Biochemist: The target is SsgA, a Streptomyces sporulation and cell division protein: MPDSCRRTVTATMLLPGGRRLRLPALMVYDPKDCLAVRVTFGLGRPDAATWVFAWELLSRGLTGAAGIGDVRVAPVAGTDARLLLRLGRPGDIAELELDAADVLAFVAVAREHAPRDNREIRDALAGELSRIRQRA

The starting design is a 69-residue minibinder: MEELARKLVEKVKEFFESEGEELPEKDQRILFQALMEYFKRGGEVKNPDNIDDVLDAAKHALIFVRQML

In silico complex, binder last:
Amino acid sequence: MPDSCRRTVTATMLLPGGRRLRLPALMVYDPKDCLAVRVTFGLGRPDAATWVFAWELLSRGLTGAAGIGDVRVAPVAGTDARLLLRLGRPGDIAELELDAADVLAFVAVAREHAPRDNREIRDALAGELSRIRQRA
Amino acid sequence: MEELARKLVEKVKEFFESEGEELPEKDQRILFQALMEYFKRGGEVKNPDNIDDVLDAAKHALIFVRQML
């Protein structure tokens, strides 16, 4: 399984005062890090930020509110065409919208390479636990 | 929240056993601490009796803790 899967999409950042800013977002799924996705907003800028979370969070967020702590994902109220990401801590939250079609396409690619059956899922969890053990 | 984390660890243990493997006790402790941190930071599990929801919580908790290290 050689290469990571990459998709550049346009995100819309929601700013104070009802302003909106379009910016590039890069989504990366690496089969060697098979439980995670990396999403980078503001590529090429000094303030670019990368968020790492379980790729299935995007999948769950397409149909309902999902997330933990610093990463929350949900459909935009009143539509199924856009997905809202809330990133960060209370008091410092970035809100970004993505086209649901872009996320769906990316999730389909991630799902194709991600653990599918129970044995693969067990092995992936064991691998993540081993990685954490080695860092302790 | 501690009871919930213990419940989820037991479910993951059962999942490993159903696939023919034991979850080592050290890994059980790691998972427990990851789930505690996950819940402390506002993480949720949709249905703690649904194995898919439990596994999702475990995956996200472990990735989340990894980012803290």

Where does it sit?

Structural biologist: Every structure and binding effect here is computed, not measured. The binder's three helices meet a helical stretch of the target from N118 to R135, where L125, L129 and I132 lie among charged residues. Helix 3 also reaches target L35, V52, F53, the charged pair E56 and R60, and a loop around I68.

Biochemist: What does I30W/R66Q do to the binder?

Structural biologist: Binder I30, in helix 2, rests against target L129, I132 and R133, while R66, in helix 3, forms salt bridges with target D33 and E128. Predicted affinity decreases sharply. No reliable placement emerges, so the new contacts are unknown. Crowding by tryptophan or the missing charge could be responsible.

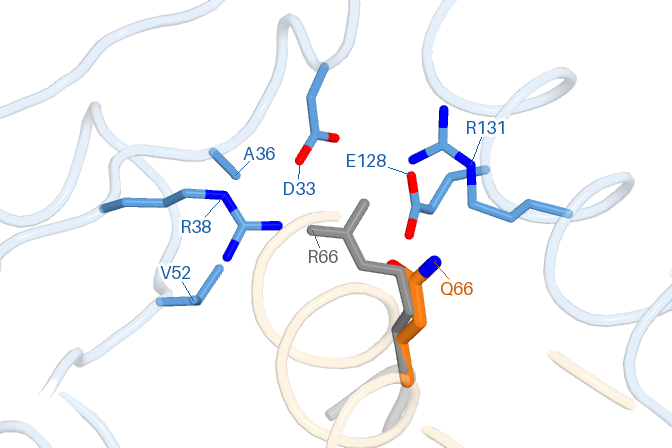
R66Q overlaid on the earlier pose near target D33, E128 and R131, with the old side chain gray, the new one orange and target residues blue. Here and below, any dashes link polar atoms that lie close in one sampled model; the text goes by what most predictions agree on, which may be fewer bonds.

Biochemist: And I63W/L69W?

Structural biologist: I63, in helix 3, touches target L35, V52, F53 and E128, and the terminal L69 touches target R135. This mutant ranks far worse than the start. W63 hydrogen-bonds to target D33 and reaches A36 and A54, while W69 meets target I132. Binder Q67 loses target V52, so the added bulk may disturb neighboring packing.

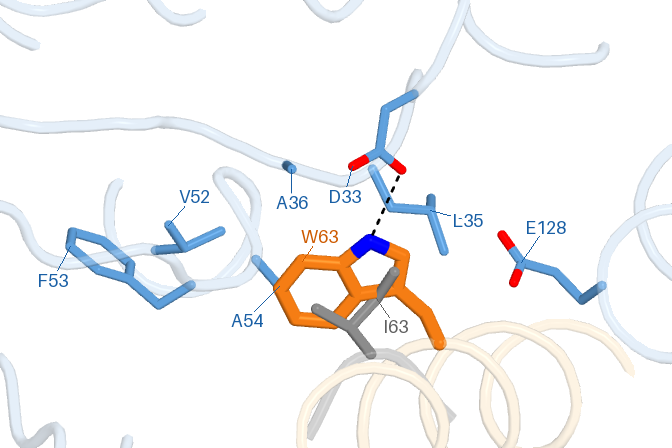
I63W among target D33, L35, V52 and F53.

Biochemist: What about D56E?

Structural biologist: Binder D56, in helix 3, pairs with target R60 but lies near the like charge of target E56. Predicted affinity increases, making this the current lead. Glutamate keeps both relationships and also lies against target R60. Its extra carbon may let the charge sit less awkwardly than aspartate's does.

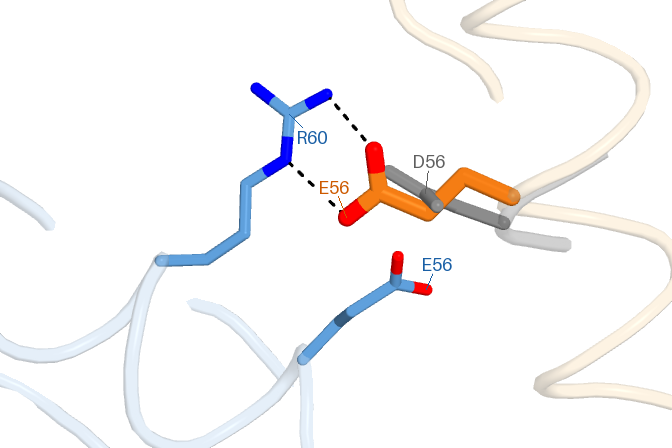
Binder D56E beside target E56 and R60.

Biochemist: How does K26R/F64L compare?

Structural biologist: K26, in helix 2, touches target R133, and F64, in helix 3, covers target I68 and G69. The prediction hardly moves, so neither change is kept. Arginine still meets target R133 and leucine still meets I68, suggesting that the aromatic ring is dispensable.

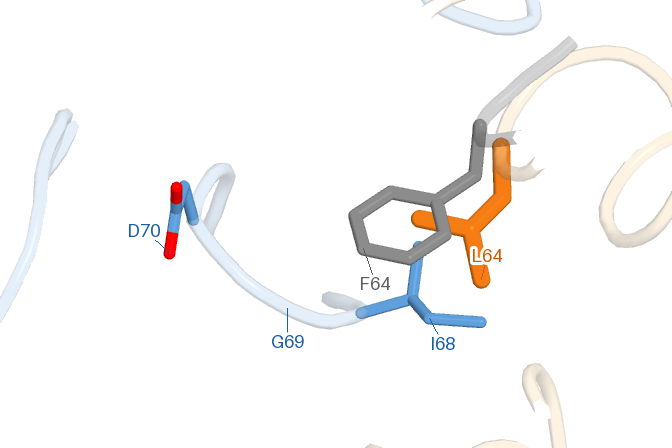
F64L beside target I68, G69 and D70.

Biochemist: What happens with R41Q/H60D?

Structural biologist: R41, in helix 2, has backbone hydrogen bonds with target G69 and R72. H60, in helix 3, touches target A54, E56 and L57. The pair comes out ahead in the prediction and joins the current lead. Q41 preserves those bonds, and binder D60 forms a salt bridge with target R60, which loses binder D53. The new pairing may help, but neither change is tested alone.

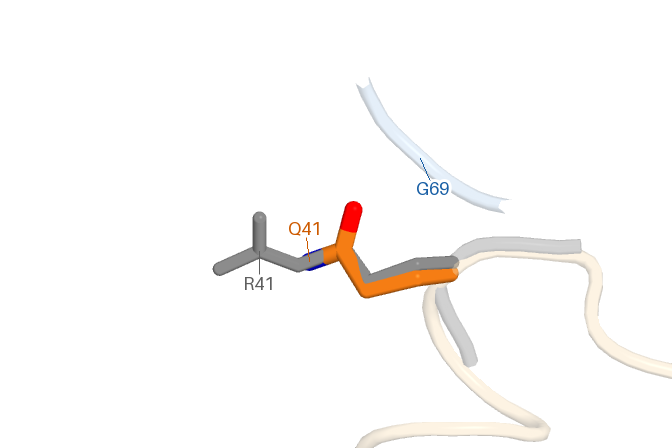
R41Q beside target G69.

Biochemist: And I30R?

Structural biologist: I30 still nestles against target L129, I132 and R133. The modelled interaction gets weaker. Arginine retains the latter two but loses L129, and binder L62 loses target I132. A charged group probably suits this greasy patch poorly.

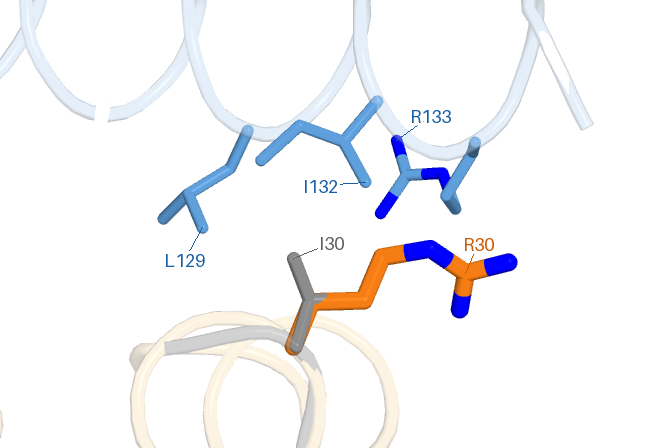
I30R facing target L129, I132 and R133.

Biochemist: What about the opposite charge, in I30E/L69Q?

Structural biologist: I30 has those same partners, and L69 contacts target R135, with a backbone hydrogen bond as well. The result is a predicted loss. E30 keeps only target I132, and Q69 scarcely reaches R135. That fits a hydrophobic preference at position 30, although the terminal change may contribute.

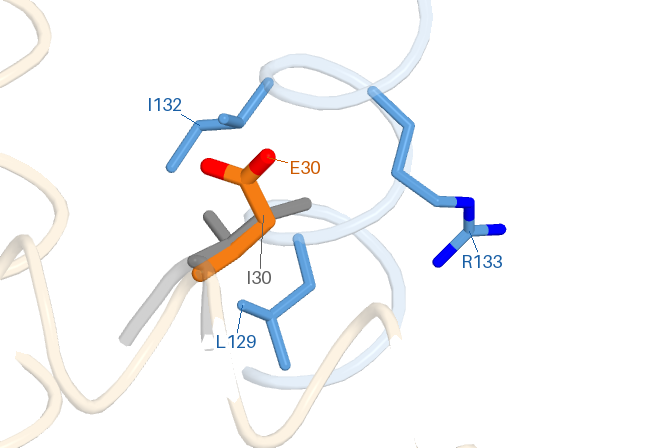
I30E facing target L129, I132 and R133.

Biochemist: How does L62V/F64L fare?

Structural biologist: In helix 3, L62 touches target E128, L129 and I132, and F64 touches target I68. This mutant ranks better and becomes the current lead. Both smaller residues keep those partners, while binder V65 and L69 gain contact with target I132. Perhaps the helix settles closer. F64L makes little difference alongside K26R, which hints at a role for valine without isolating it.

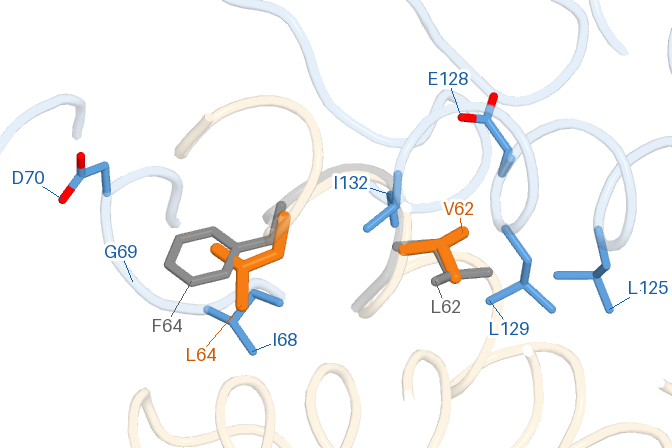
L62V/F64L with target I68, E128, L129 and I132.

Biochemist: And E56Q/Q67Y?

Structural biologist: Binder E56 pairs with target R60, and Q67, late in helix 3, touches target V52. Predicted affinity is about the same, so the current lead stays. Q56 hydrogen-bonds to target E56, and Y67 to target D33 and R38. These additions may offset the lost salt bridge and reduced packing by binder L69.

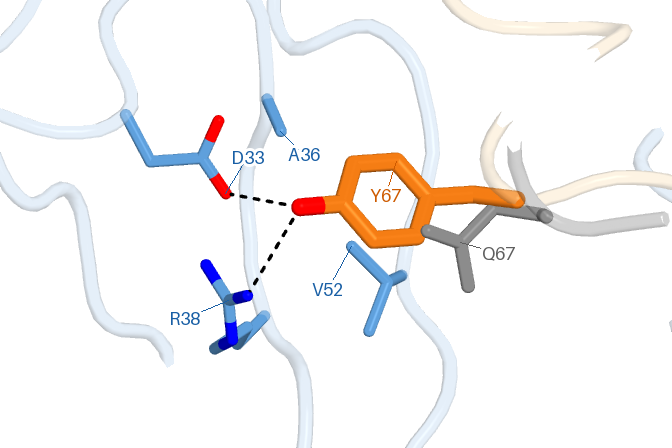
Q67Y near target D33, A36, R38 and V52.

Biochemist: What does E21Q do?

Structural biologist: E21, in the loop after helix 1, forms a salt bridge with target R122, close to the acidic D123. The mutant ranks about level and is set aside. Glutamine hydrogen-bonds to target R122 instead, plausibly giving up attraction and repulsion together.

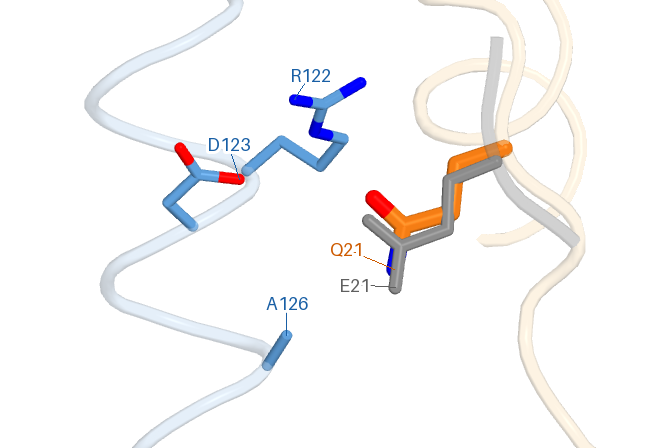
E21Q near target R122 and D123.

Biochemist: What about G43K/E56D?

Structural biologist: G43, in the loop after helix 2, only grazes target I68, while binder E56 pairs with target R60. There is a large predicted loss. K43 meets target G67 and I68, but binder Q41 loses its backbone bond to target G69. D56 lacks the salt bridge and sits near target E56. Replacing flexible glycine may distort the loop, and aspartate may add repulsion.

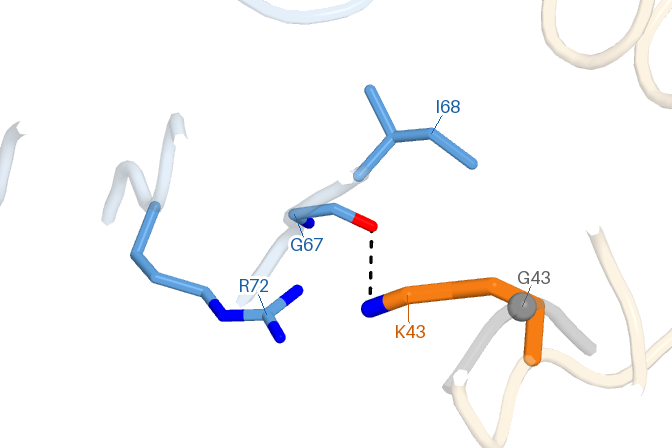
G43K near target G67, I68 and R72.

Biochemist: And F16D?

Structural biologist: F16, in helix 1, lies across target R122, L125 and A126. The modelled interaction gets much weaker. Aspartate gains a salt bridge to target R122 but loses the other two, and binder F15 and E19 shed contacts too. An ion pair apparently cannot replace that nonpolar packing.

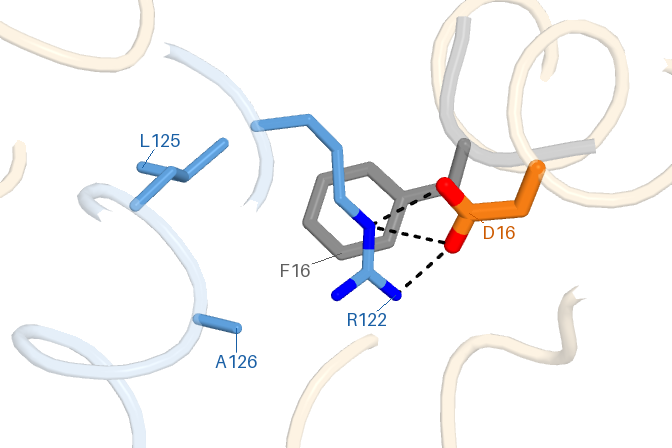
F16D beside target R122, L125 and A126.

Biochemist: How about F16H?

Structural biologist: This replaces the same phenylalanine on the same three partners, and it falls far behind in the prediction. Histidine touches only target R122, which loses its salt bridge with binder E21. A smaller, more polar ring seems unable to cover the patch.

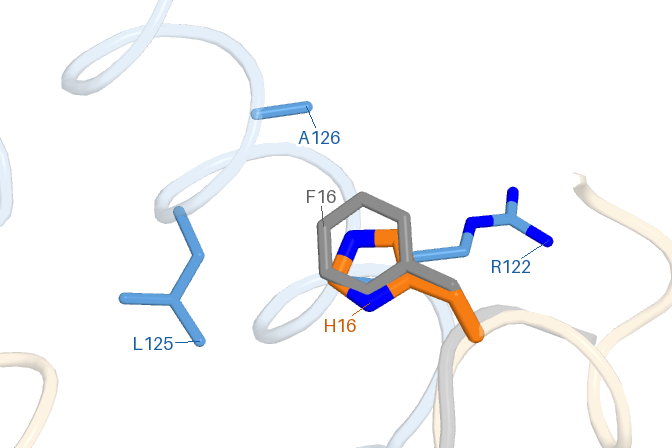
F16H beside target R122, L125 and A126.

Biochemist: What happens with E56P?

Structural biologist: Binder E56 leans on target R60 and pairs with its charge. Predicted affinity is essentially unchanged, and glutamate stays. Proline makes almost no contact with that arginine, so this bridge looks optional, perhaps because binder D60 supplies another. The contacts don't explain why the helix tolerates proline.

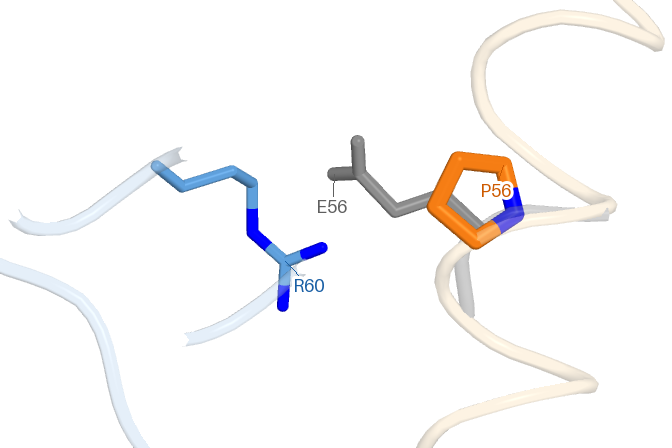
Binder E56P near target R60.

Biochemist: And D60R/L64Y?

Structural biologist: Binder D60 pairs with target R60, and L64 touches target I68. The mutant ranks far worse. Tyrosine keeps target I68 and adds G69, but the new arginine faces the target's arginine. Turning attraction into repulsion is the likelier cause, though the two changes aren't separated.

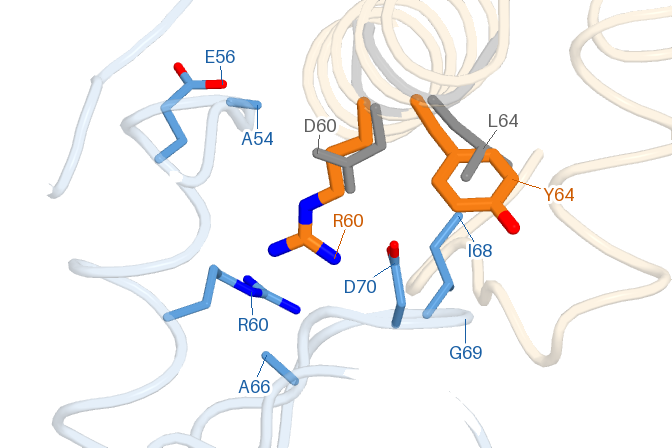
Binder D60R/L64Y near target E56, R60, I68 and G69.

Biochemist: What does L23F do?

Structural biologist: L23, in the loop before helix 2, just brushes target L129. The prediction is about even, so leucine stays. Phenylalanine makes fuller contact there, but binder F16 loses target L125 and binder E19 loses target N118, which may cancel the benefit.

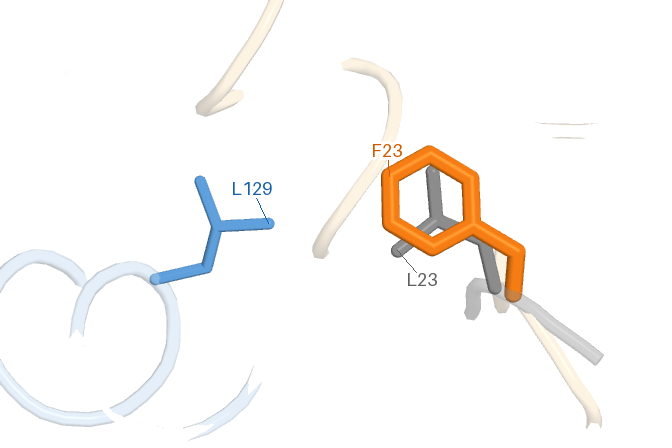
L23F beside target L129.

Biochemist: How does E21D/L64E compare?

Structural biologist: E21 pairs with target R122, and L64 rests on target I68. Predicted affinity decreases. D21 keeps the salt bridge, while E64 still touches target I68 but brings negative charge near target D70. That repulsion is a plausible cause, although D21 could contribute.

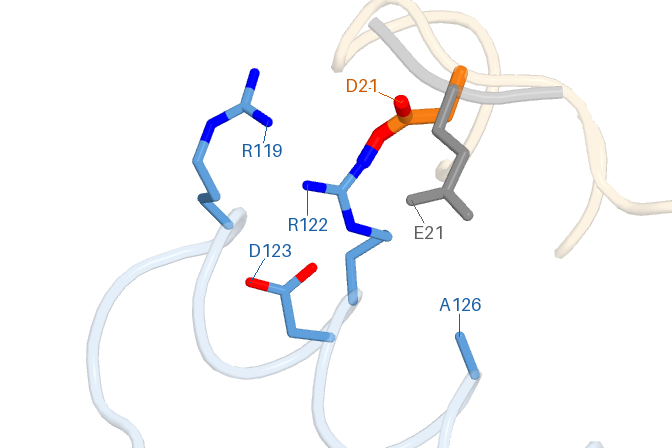
E21D near target R119, R122 and D123.

Biochemist: And F16W/R66M?

Structural biologist: F16 covers target R122, L125 and A126, and R66 bridges target D33 and E128. This pair comes out behind in the prediction. Tryptophan keeps all three partners, but target R122 loses bonds to binder E19 and E21. Methionine lies against target R131, I132 and R135, with neither salt bridge. Either set of lost polar contacts could matter.

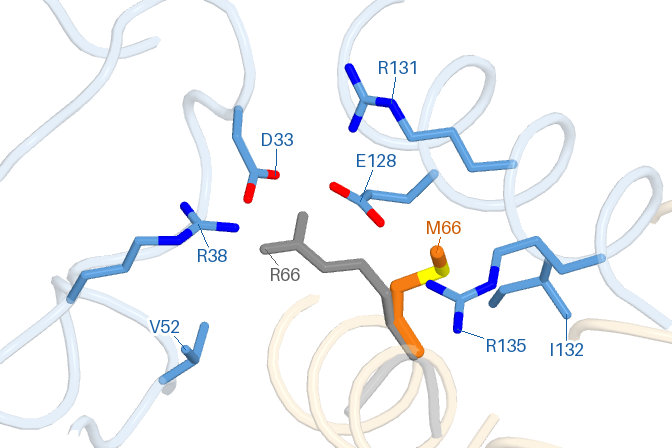
R66M among target D33, E128, R131, I132 and R135.

Biochemist: Which design is best overall?

Structural biologist: The one carrying R41Q/D56E/H60D/L62V/F64L, which ranks far better than the start and has a confidently predicted interface: MEELARKLVEKVKEFFESEGEELPEKDQRILFQALMEYFKQGGEVKNPDNIDDVLEAAKDAVILVRQML

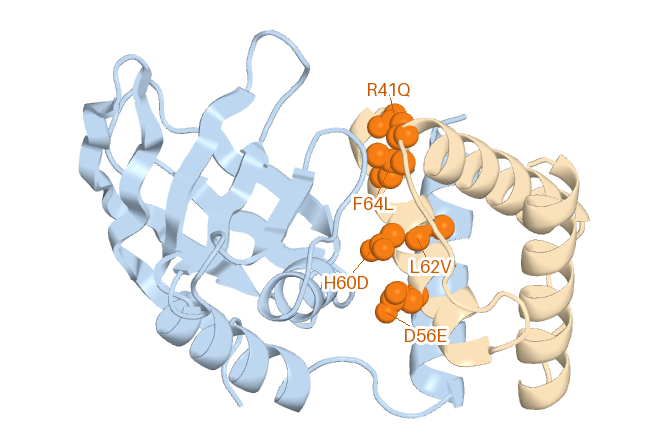
The final complex, with the target pale blue, the binder pale orange and side chains that differ from the start as orange spheres.

Biochemist: So what does this target want from a binder?

Structural biologist: The predictions favor nonpolar side chains of fitting size along the target's helical stretch: binder F15 and F16 around target I121 to A126, and I30 and V62 against target L129 and I132. Binder I63 covers target L35 and F53, and L64 suffices at target I68.

Around that packing, they favor complementary charges, with binder D60 facing target R60 and binder R66 between target D33 and E128, though the evidence comes from paired changes. Binder D27 and K59 also form salt bridges, but are never varied. Binder position 21 accepts glutamine, and position 56 tolerates several residues, with glutamate preferred over aspartate.

They disfavor small polar residues at binder position 16 and either charge at 30. Less certainly, they argue against arginine at 60, tryptophan at 63, an acid at 64 and replacing G43. Extra contacts bring little predicted benefit when they displace existing ones.